A nanobody interface with the phosphohistidine phosphatase SixA

The starting design is a 119-residue nanobody that rests all three CDR loops against the phosphohistidine phosphatase SixA from Ectothiorhodospiraceae. All structures and binding changes described here are computed, not measured.

Target sequence: MWELVLVRHAIAEDPPPDGCLPDAERALTDKGRDRMKAAARGVTRLLPEIDLLLHSPLLRARQTADILAEEGPPPVERELHEGLAPGGDPDAFLAWLVDHPGRVMAVGHEPDLGALAAYALSGQTRSFMHFKKGGMLSLVFDQPPRPGGGELQWYLPARPLRQLAKAGR

Starting nanobody: QVQLQESGGGLVQAGGSLRLSCAASGSDIKDYVMGWYRQAPGKLRELVAAITRKGRTRYADSVKGRFTISRDNAKNTVYLQMNSLKAEDTAVYYCNAIDSRRYPPEQYWGQGTQVTVSS

Predicted complex (target, then binder):
Amino acid sequence: MWELVLVRHAIAEDPPPDGCLPDAERALTDKGRDRMKAAARGVTRLLPEIDLLLHSPLLRARQTADILAEEGPPPVERELHEGLAPGGDPDAFLAWLVDHPGRVMAVGHEPDLGALAAYALSGQTRSFMHFKKGGMLSLVFDQPPRPGGGELQWYLPARPLRQLAKAGR
Amino acid sequence: QVQLQESGGGLVQAGGSLRLSCAASGSDIKDYVMGWYRQAPGKLRELVAAITRKGRTRYADSVKGRFTISRDNAKNTVYLQMNSLKAEDTAVYYCNAIDSRRYPPEQYWGQGTQVTVSS
Repeated sequence: MWELVLVRHAIAEDPPPDGCLPDAERALTDKGRDRMKAAARGVTRLLPEIDLLLHSPLLRARQTADILAEEGPPPVERELHEGLAPGGDPDAFLAWLVDHPGRVMAVGHEPDLGALAAYALSGQTRSFMHFKKGGMLSLVFDQPPRPGGGELQWYLPARPLRQLAKAGR
Repeated sequence: QVQLQESGGGLVQAGGSLRLSCAASGSDIKDYVMGWYRQAPGKLRELVAAITRKGRTRYADSVKGRFTISRDNAKNTVYLQMNSLKAEDTAVYYCNAIDSRRYPPEQYWGQGTQVTVSS
């Protein structure tokens, strides 16, 4: 059994006007952090814990993963995954996932997450969804991961996740 | 390619312990993701525990804190230590190997060993 939970990083700062800050070093905004904390608390109602929390090497993904680890379902382990950086290969990621059974949460970027989700679910990388910042998607494989072998469980943008955090508290 | 033989099953009282072994031949287990699955009568086969090539472990929620998977690559053997056994742990236990170096990945299964927990 493999469960893959894809997360688009939270709202980050715009590039500065002078262009001197590398893209990889753009941090989350205060608004992004606050909204992500609420979304992370919301997803605890769907997920009891995470076996492995992955994030891309970019700062905004690492900061999103920090919030998920602190406010969301507790992760057993955390790891930087280079394949979650922009331009990553969906096929290589699924091949890697075969070696990681259990519940894996992965923080990444558009358009790569949309392509990865489409590849896992349909076998093709043409995205059919708009993955919003702080949004989360869950899919499962009951056999070793392969293209088109996944089954969608849910997709929730950040706002519904924040609303879920409030329900029944 | 890899052949798997489970042993160590049997009848045990609730609260007791068993240790399952999975001996591999035909290939080195160092190259495989190893796991234990179980199937009770009328139920689907479910993951119990898995251990990656690097030693990372994963457990089903129902067995966390009671079961421990380990591997000994030198002896080509995988173990499942089962403590604090309950009646609901009664099942046939299967050893599993996944060759994650190949795409699409290949799976191999043992024939299974019965574990029966009496109250």

Numbering is sequential along each chain and follows no antibody scheme. In CDR2, R53 forms a salt bridge with target D99, R56 with target E77 and E79, and R58 with target D51. V33 of CDR1 lies against target D99 and P101, while CDR3 covers a patch including target D91, V98 and P144. Each variant is made from, and compared with, the best design so far, called the parent. All swaps are in the nanobody.

Y103I replaces a CDR3 tyrosine that touches target D91, R146 and P147. The variant is predicted to bind worse. It cannot be placed reliably on the target, so the cause is uncertain, though the starting arrangement may depend on the ring's reach.

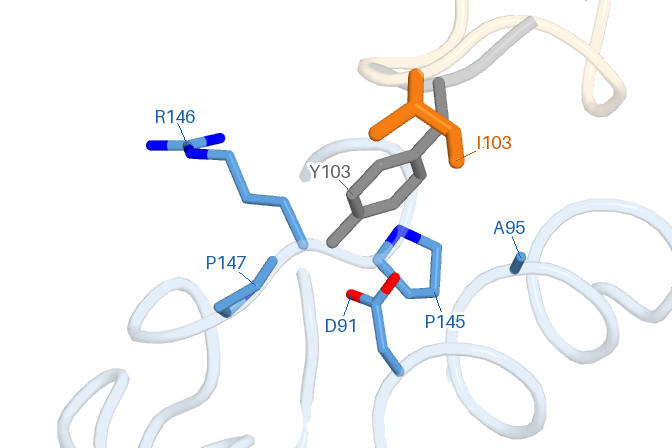
Y103I near target D91, R146 and P147, with the old side chain gray, the new one orange and target residues blue. These views use one predicted model apiece and draw its polar contacts as dashes; the discussion ignores those that don't recur across predictions.

R58L with Y103I replaces the same tyrosine along with an arginine that pairs with target D51 and touches P101 and G102. The calculation strongly favors the combination, which becomes the parent. The nanobody shifts, setting L58 against target M1 and P101, and I103 against target D91 and A92. Nanobody L47, I98 and P105 gain contacts with target W2, V98 and A95, respectively, while R56 leaves target L52, E77 and E79. Losing R58 may permit a position that suits isoleucine, although R58L is not tested alone.

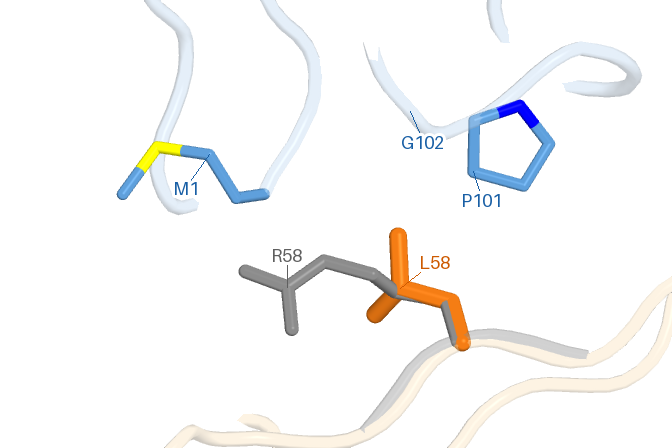
R58L beside target M1, P101 and G102.

S100L and I103Y alter a CDR3 serine on target V98 and the isoleucine on target D91 and A92. Predicted binding is essentially unchanged, and the parent stays. The nanobody moves again, with L100 touching target V98 and D99, and Y103 reaching target D91, L94, A95 and P147. Losses elsewhere, including that of nanobody I98 on target V98, may offset these gains.

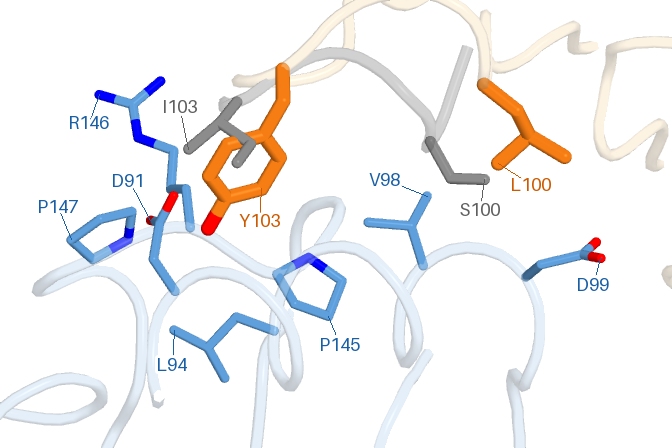
S100L and I103Y with target D91, L94, V98, D99 and P147.

In CDR2, T52R replaces a threonine lying on target D99 and P101, and R56S an arginine with a salt bridge to target D51 and a hydrogen bond to the P101 backbone. Binding is predicted to be far worse, and no dependable arrangement emerges. Crowding at position 52 or the lost charge pairing could be responsible.

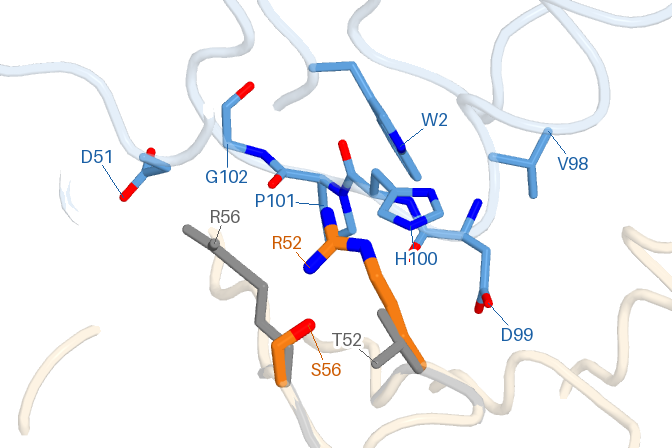
T52R and R56S near target D51, D99 and P101.

R56K changes the same arginine, while I98W enlarges a CDR3 residue resting on target V98 and P144. This pair is strongly disfavored by the calculation, and its contacts are uncertain. Tryptophan may be too large, and lysine keeps the charge without arginine's hydrogen-bonding geometry, but the effects cannot be separated.

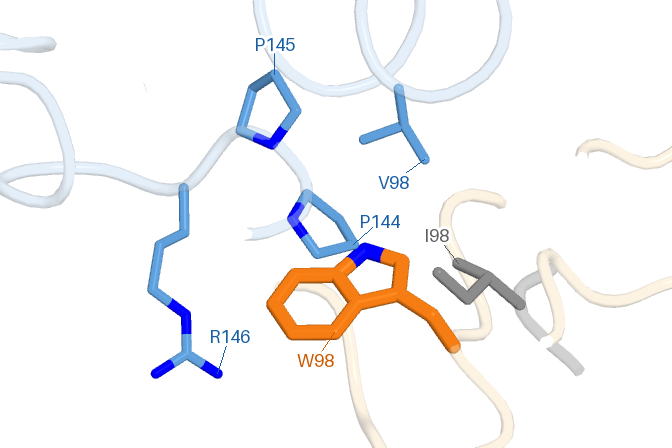
I98W beside target V98 and P144.

L58F and I103V change the leucine on target M1 and P101 and the isoleucine on target D91 and A92. The variant is predicted to bind worse. F58 touches target P101 and G102 but no longer M1, while V103 keeps the same partners. Either the lost methionine contact or valine's smaller surface could account for this.

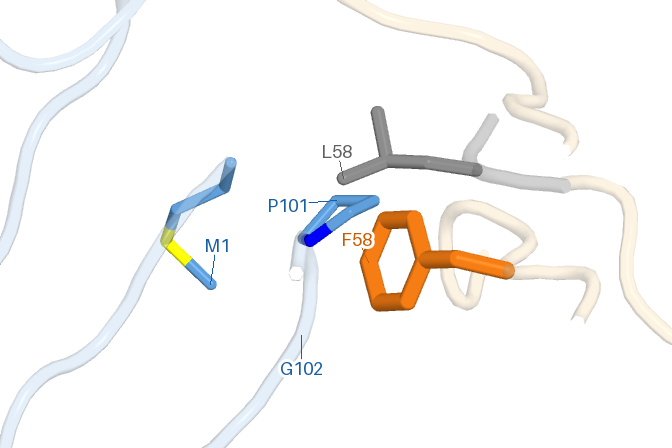
L58F beside target M1, P101 and G102.

I103Y and P105L replace the isoleucine on target D91 and A92 and the CDR3 proline on target A95. Predicted binding weakens. Y103 makes broad contact and hydrogen-bonds to the backbone of target L94 and P145, but L105 meets target V98 while nanobody I98 loses it. That displacement, or the loss of proline's rigidity, may outweigh the added bonds.

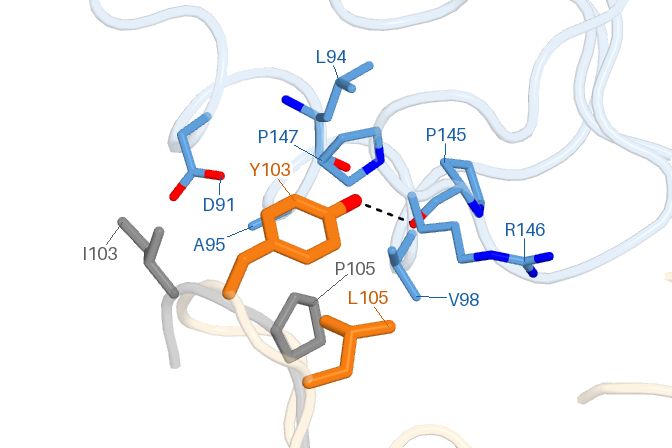
I103Y and P105L with target D91, L94, A95, V98 and P145.

S100T adds a methyl group to the serine on target V98. The calculation favors it, and it becomes the parent. T100 still touches only that valine, so no new partner explains the gain, though the methyl may improve the fit or steady the loop.

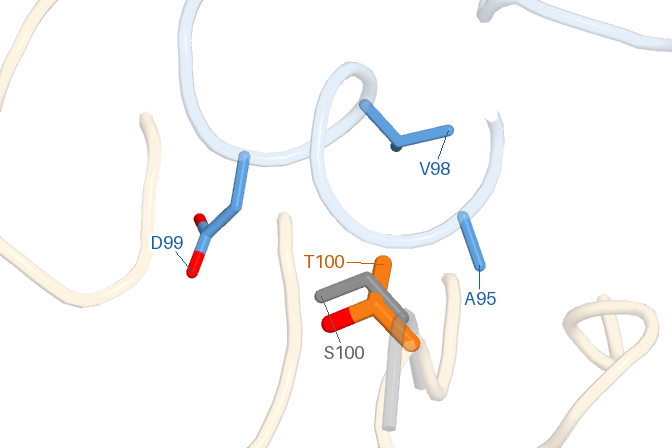
S100T near target A95, V98 and D99.

T52Y and L58Y replace the threonine on target D99 and P101 and the leucine on target M1, W2 and P101. The variant is predicted to bind far worse and finds no reliable placement. Two rings may be more than the space around target P101 can hold.

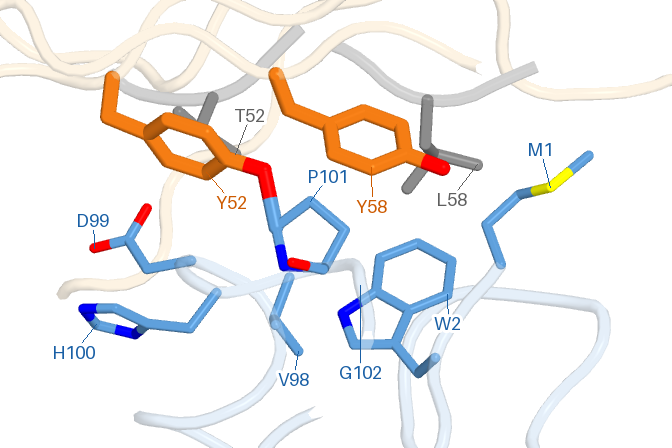
T52Y and L58Y with target M1, W2, D99 and P101.

V33N alters the CDR1 valine on target V98 and D99, and R53K an arginine that holds target D99 through a salt bridge and a backbone hydrogen bond. The calculation strongly disfavors the pair, leaving the interface unresolved. A polar amide may sit poorly against target V98, or lysine may substitute badly for arginine.

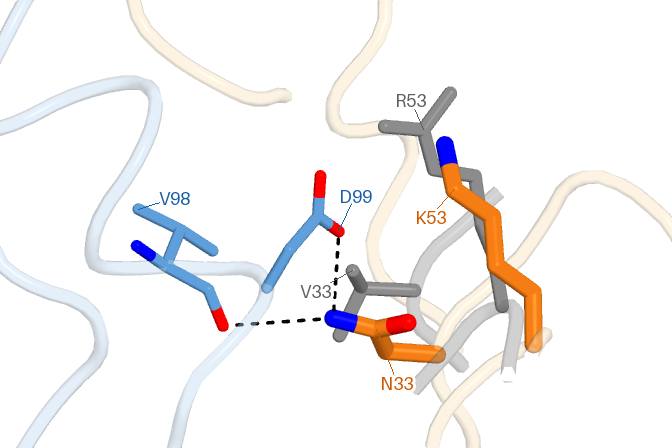
V33N and R53K beside target V98 and D99.

R102M replaces a CDR3 arginine that only grazes target A95, and I103L the isoleucine on target D91 and A92. Binding is predicted to be worse. M102 makes no lasting contact, and L103 keeps target A92 but loses D91. The altered branching, or the removal of a positive charge near an acidic surface, may be the cause.

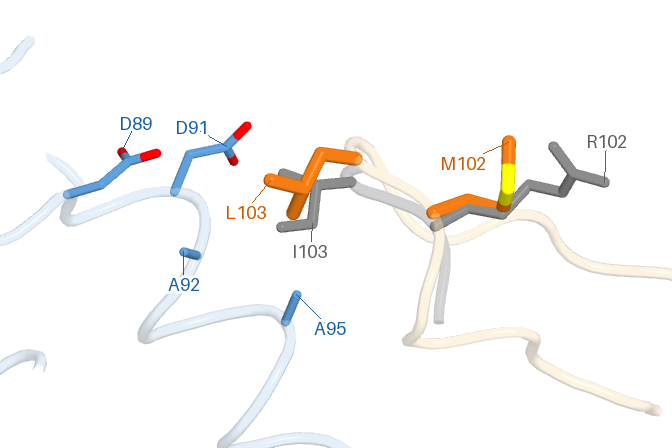
R102M and I103L near target D89, D91, A92 and A95.

V33L lengthens the valine lying on target V98 and D99. The swap is disfavored by the calculation. L33 retains only the contact with target V98, which suggests that shape matters here as well as nonpolar character.

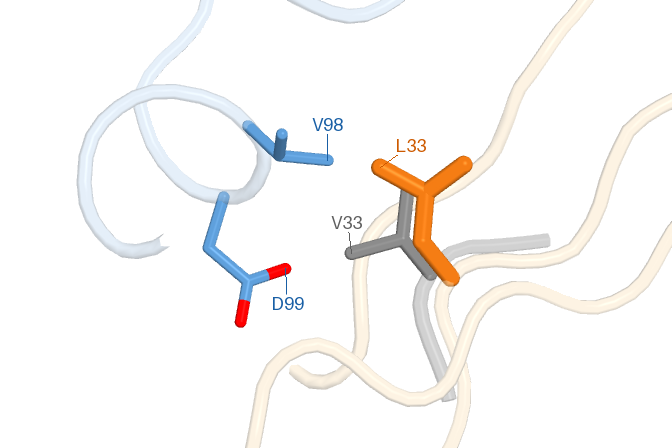
V33L beside target V98 and D99.

I98F puts a ring in place of the isoleucine on target V98 and P144. Predicted binding falls sharply, and the complex cannot be modelled with confidence. Together with the earlier tryptophan variant, this points to a site with too little room for an aromatic side chain.

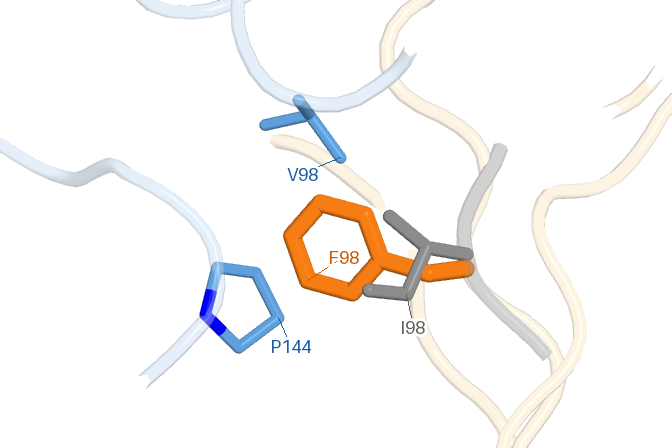
I98F beside target V98 and P144.

R53S shortens the arginine paired with target D99, and T100S returns the threonine on target V98 to serine. The variant is predicted to bind better and becomes the parent. S53 gives up the salt bridge but keeps the backbone hydrogen bond and adds another hydrogen bond to target D99, while S100 stays on target V98. Since T100S undoes an earlier gain, R53S is the likely source of the improvement, perhaps because a short polar side chain fits closely against the aspartate.

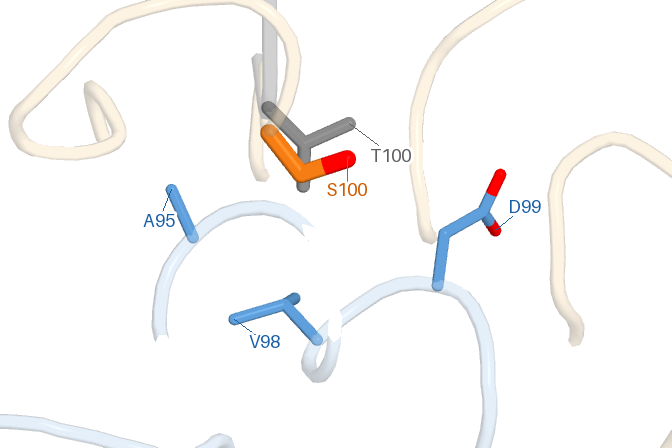
T100S near target A95, V98 and D99.

T52V replaces the threonine on target D99 and P101, and L58E the leucine now on target W2 and P101. The calculation favors the pair, and both swaps are kept. V52 has the same partners as before, while E58 touches target P101 and hydrogen-bonds to the M1 backbone. Nanobody L47 gains target Q143, and R56 loses its hydrogen bond to target P101 and its close packing with D51, though the salt bridge remains. Valine may suit the nonpolar proline, and glutamate the target's amino terminus, but neither swap is tested alone.

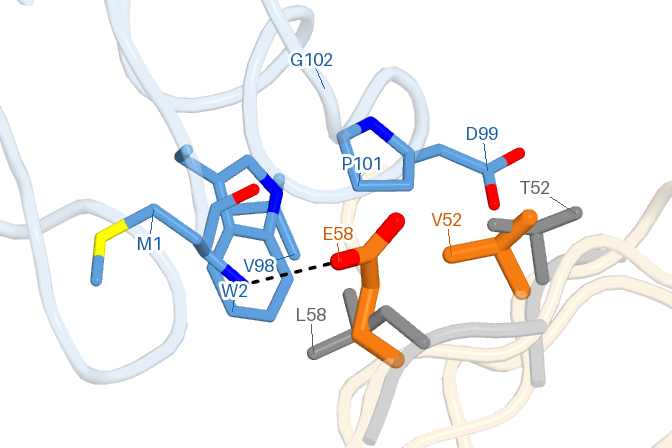
T52V and L58E with target M1, W2, D99 and P101.

This last variant is the best overall and is predicted to bind far better than the starting design, with a confidently modelled interface. It differs from the start by T52V, R53S, R58E and Y103I.

Final nanobody: QVQLQESGGGLVQAGGSLRLSCAASGSDIKDYVMGWYRQAPGKLRELVAAIVSKGRTEYADSVKGRFTISRDNAKNTVYLQMNSLKAEDTAVYYCNAIDSRRIPPEQYWGQGTQVTVSS

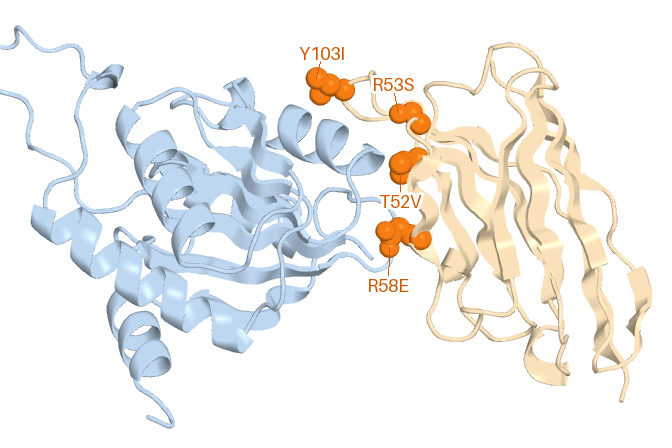
The final complex, with the target pale blue, the nanobody pale orange and the side chains that differ from the start as orange spheres.

Against this target, the predictions favor compact, mostly nonpolar side chains along target D91 to P101. Nanobody I98 rests on target V98 and P144, V33 on target V98 and D99, V52 on target D99 and P101, I103 on target D91 and A92, and P105 on target A95, with serine or threonine at position 100 beside target V98. Polar contacts complete the interface, joining nanobody S53 to target D99, R56 to target D51, and E58 to the backbone of target M1. The predictions disfavor an aromatic ring at nanobody position 98 and leucine at 33. From paired swaps, and so less certainly, they also argue against bulky residues at 52, rings at 58, and replacing R56 or P105.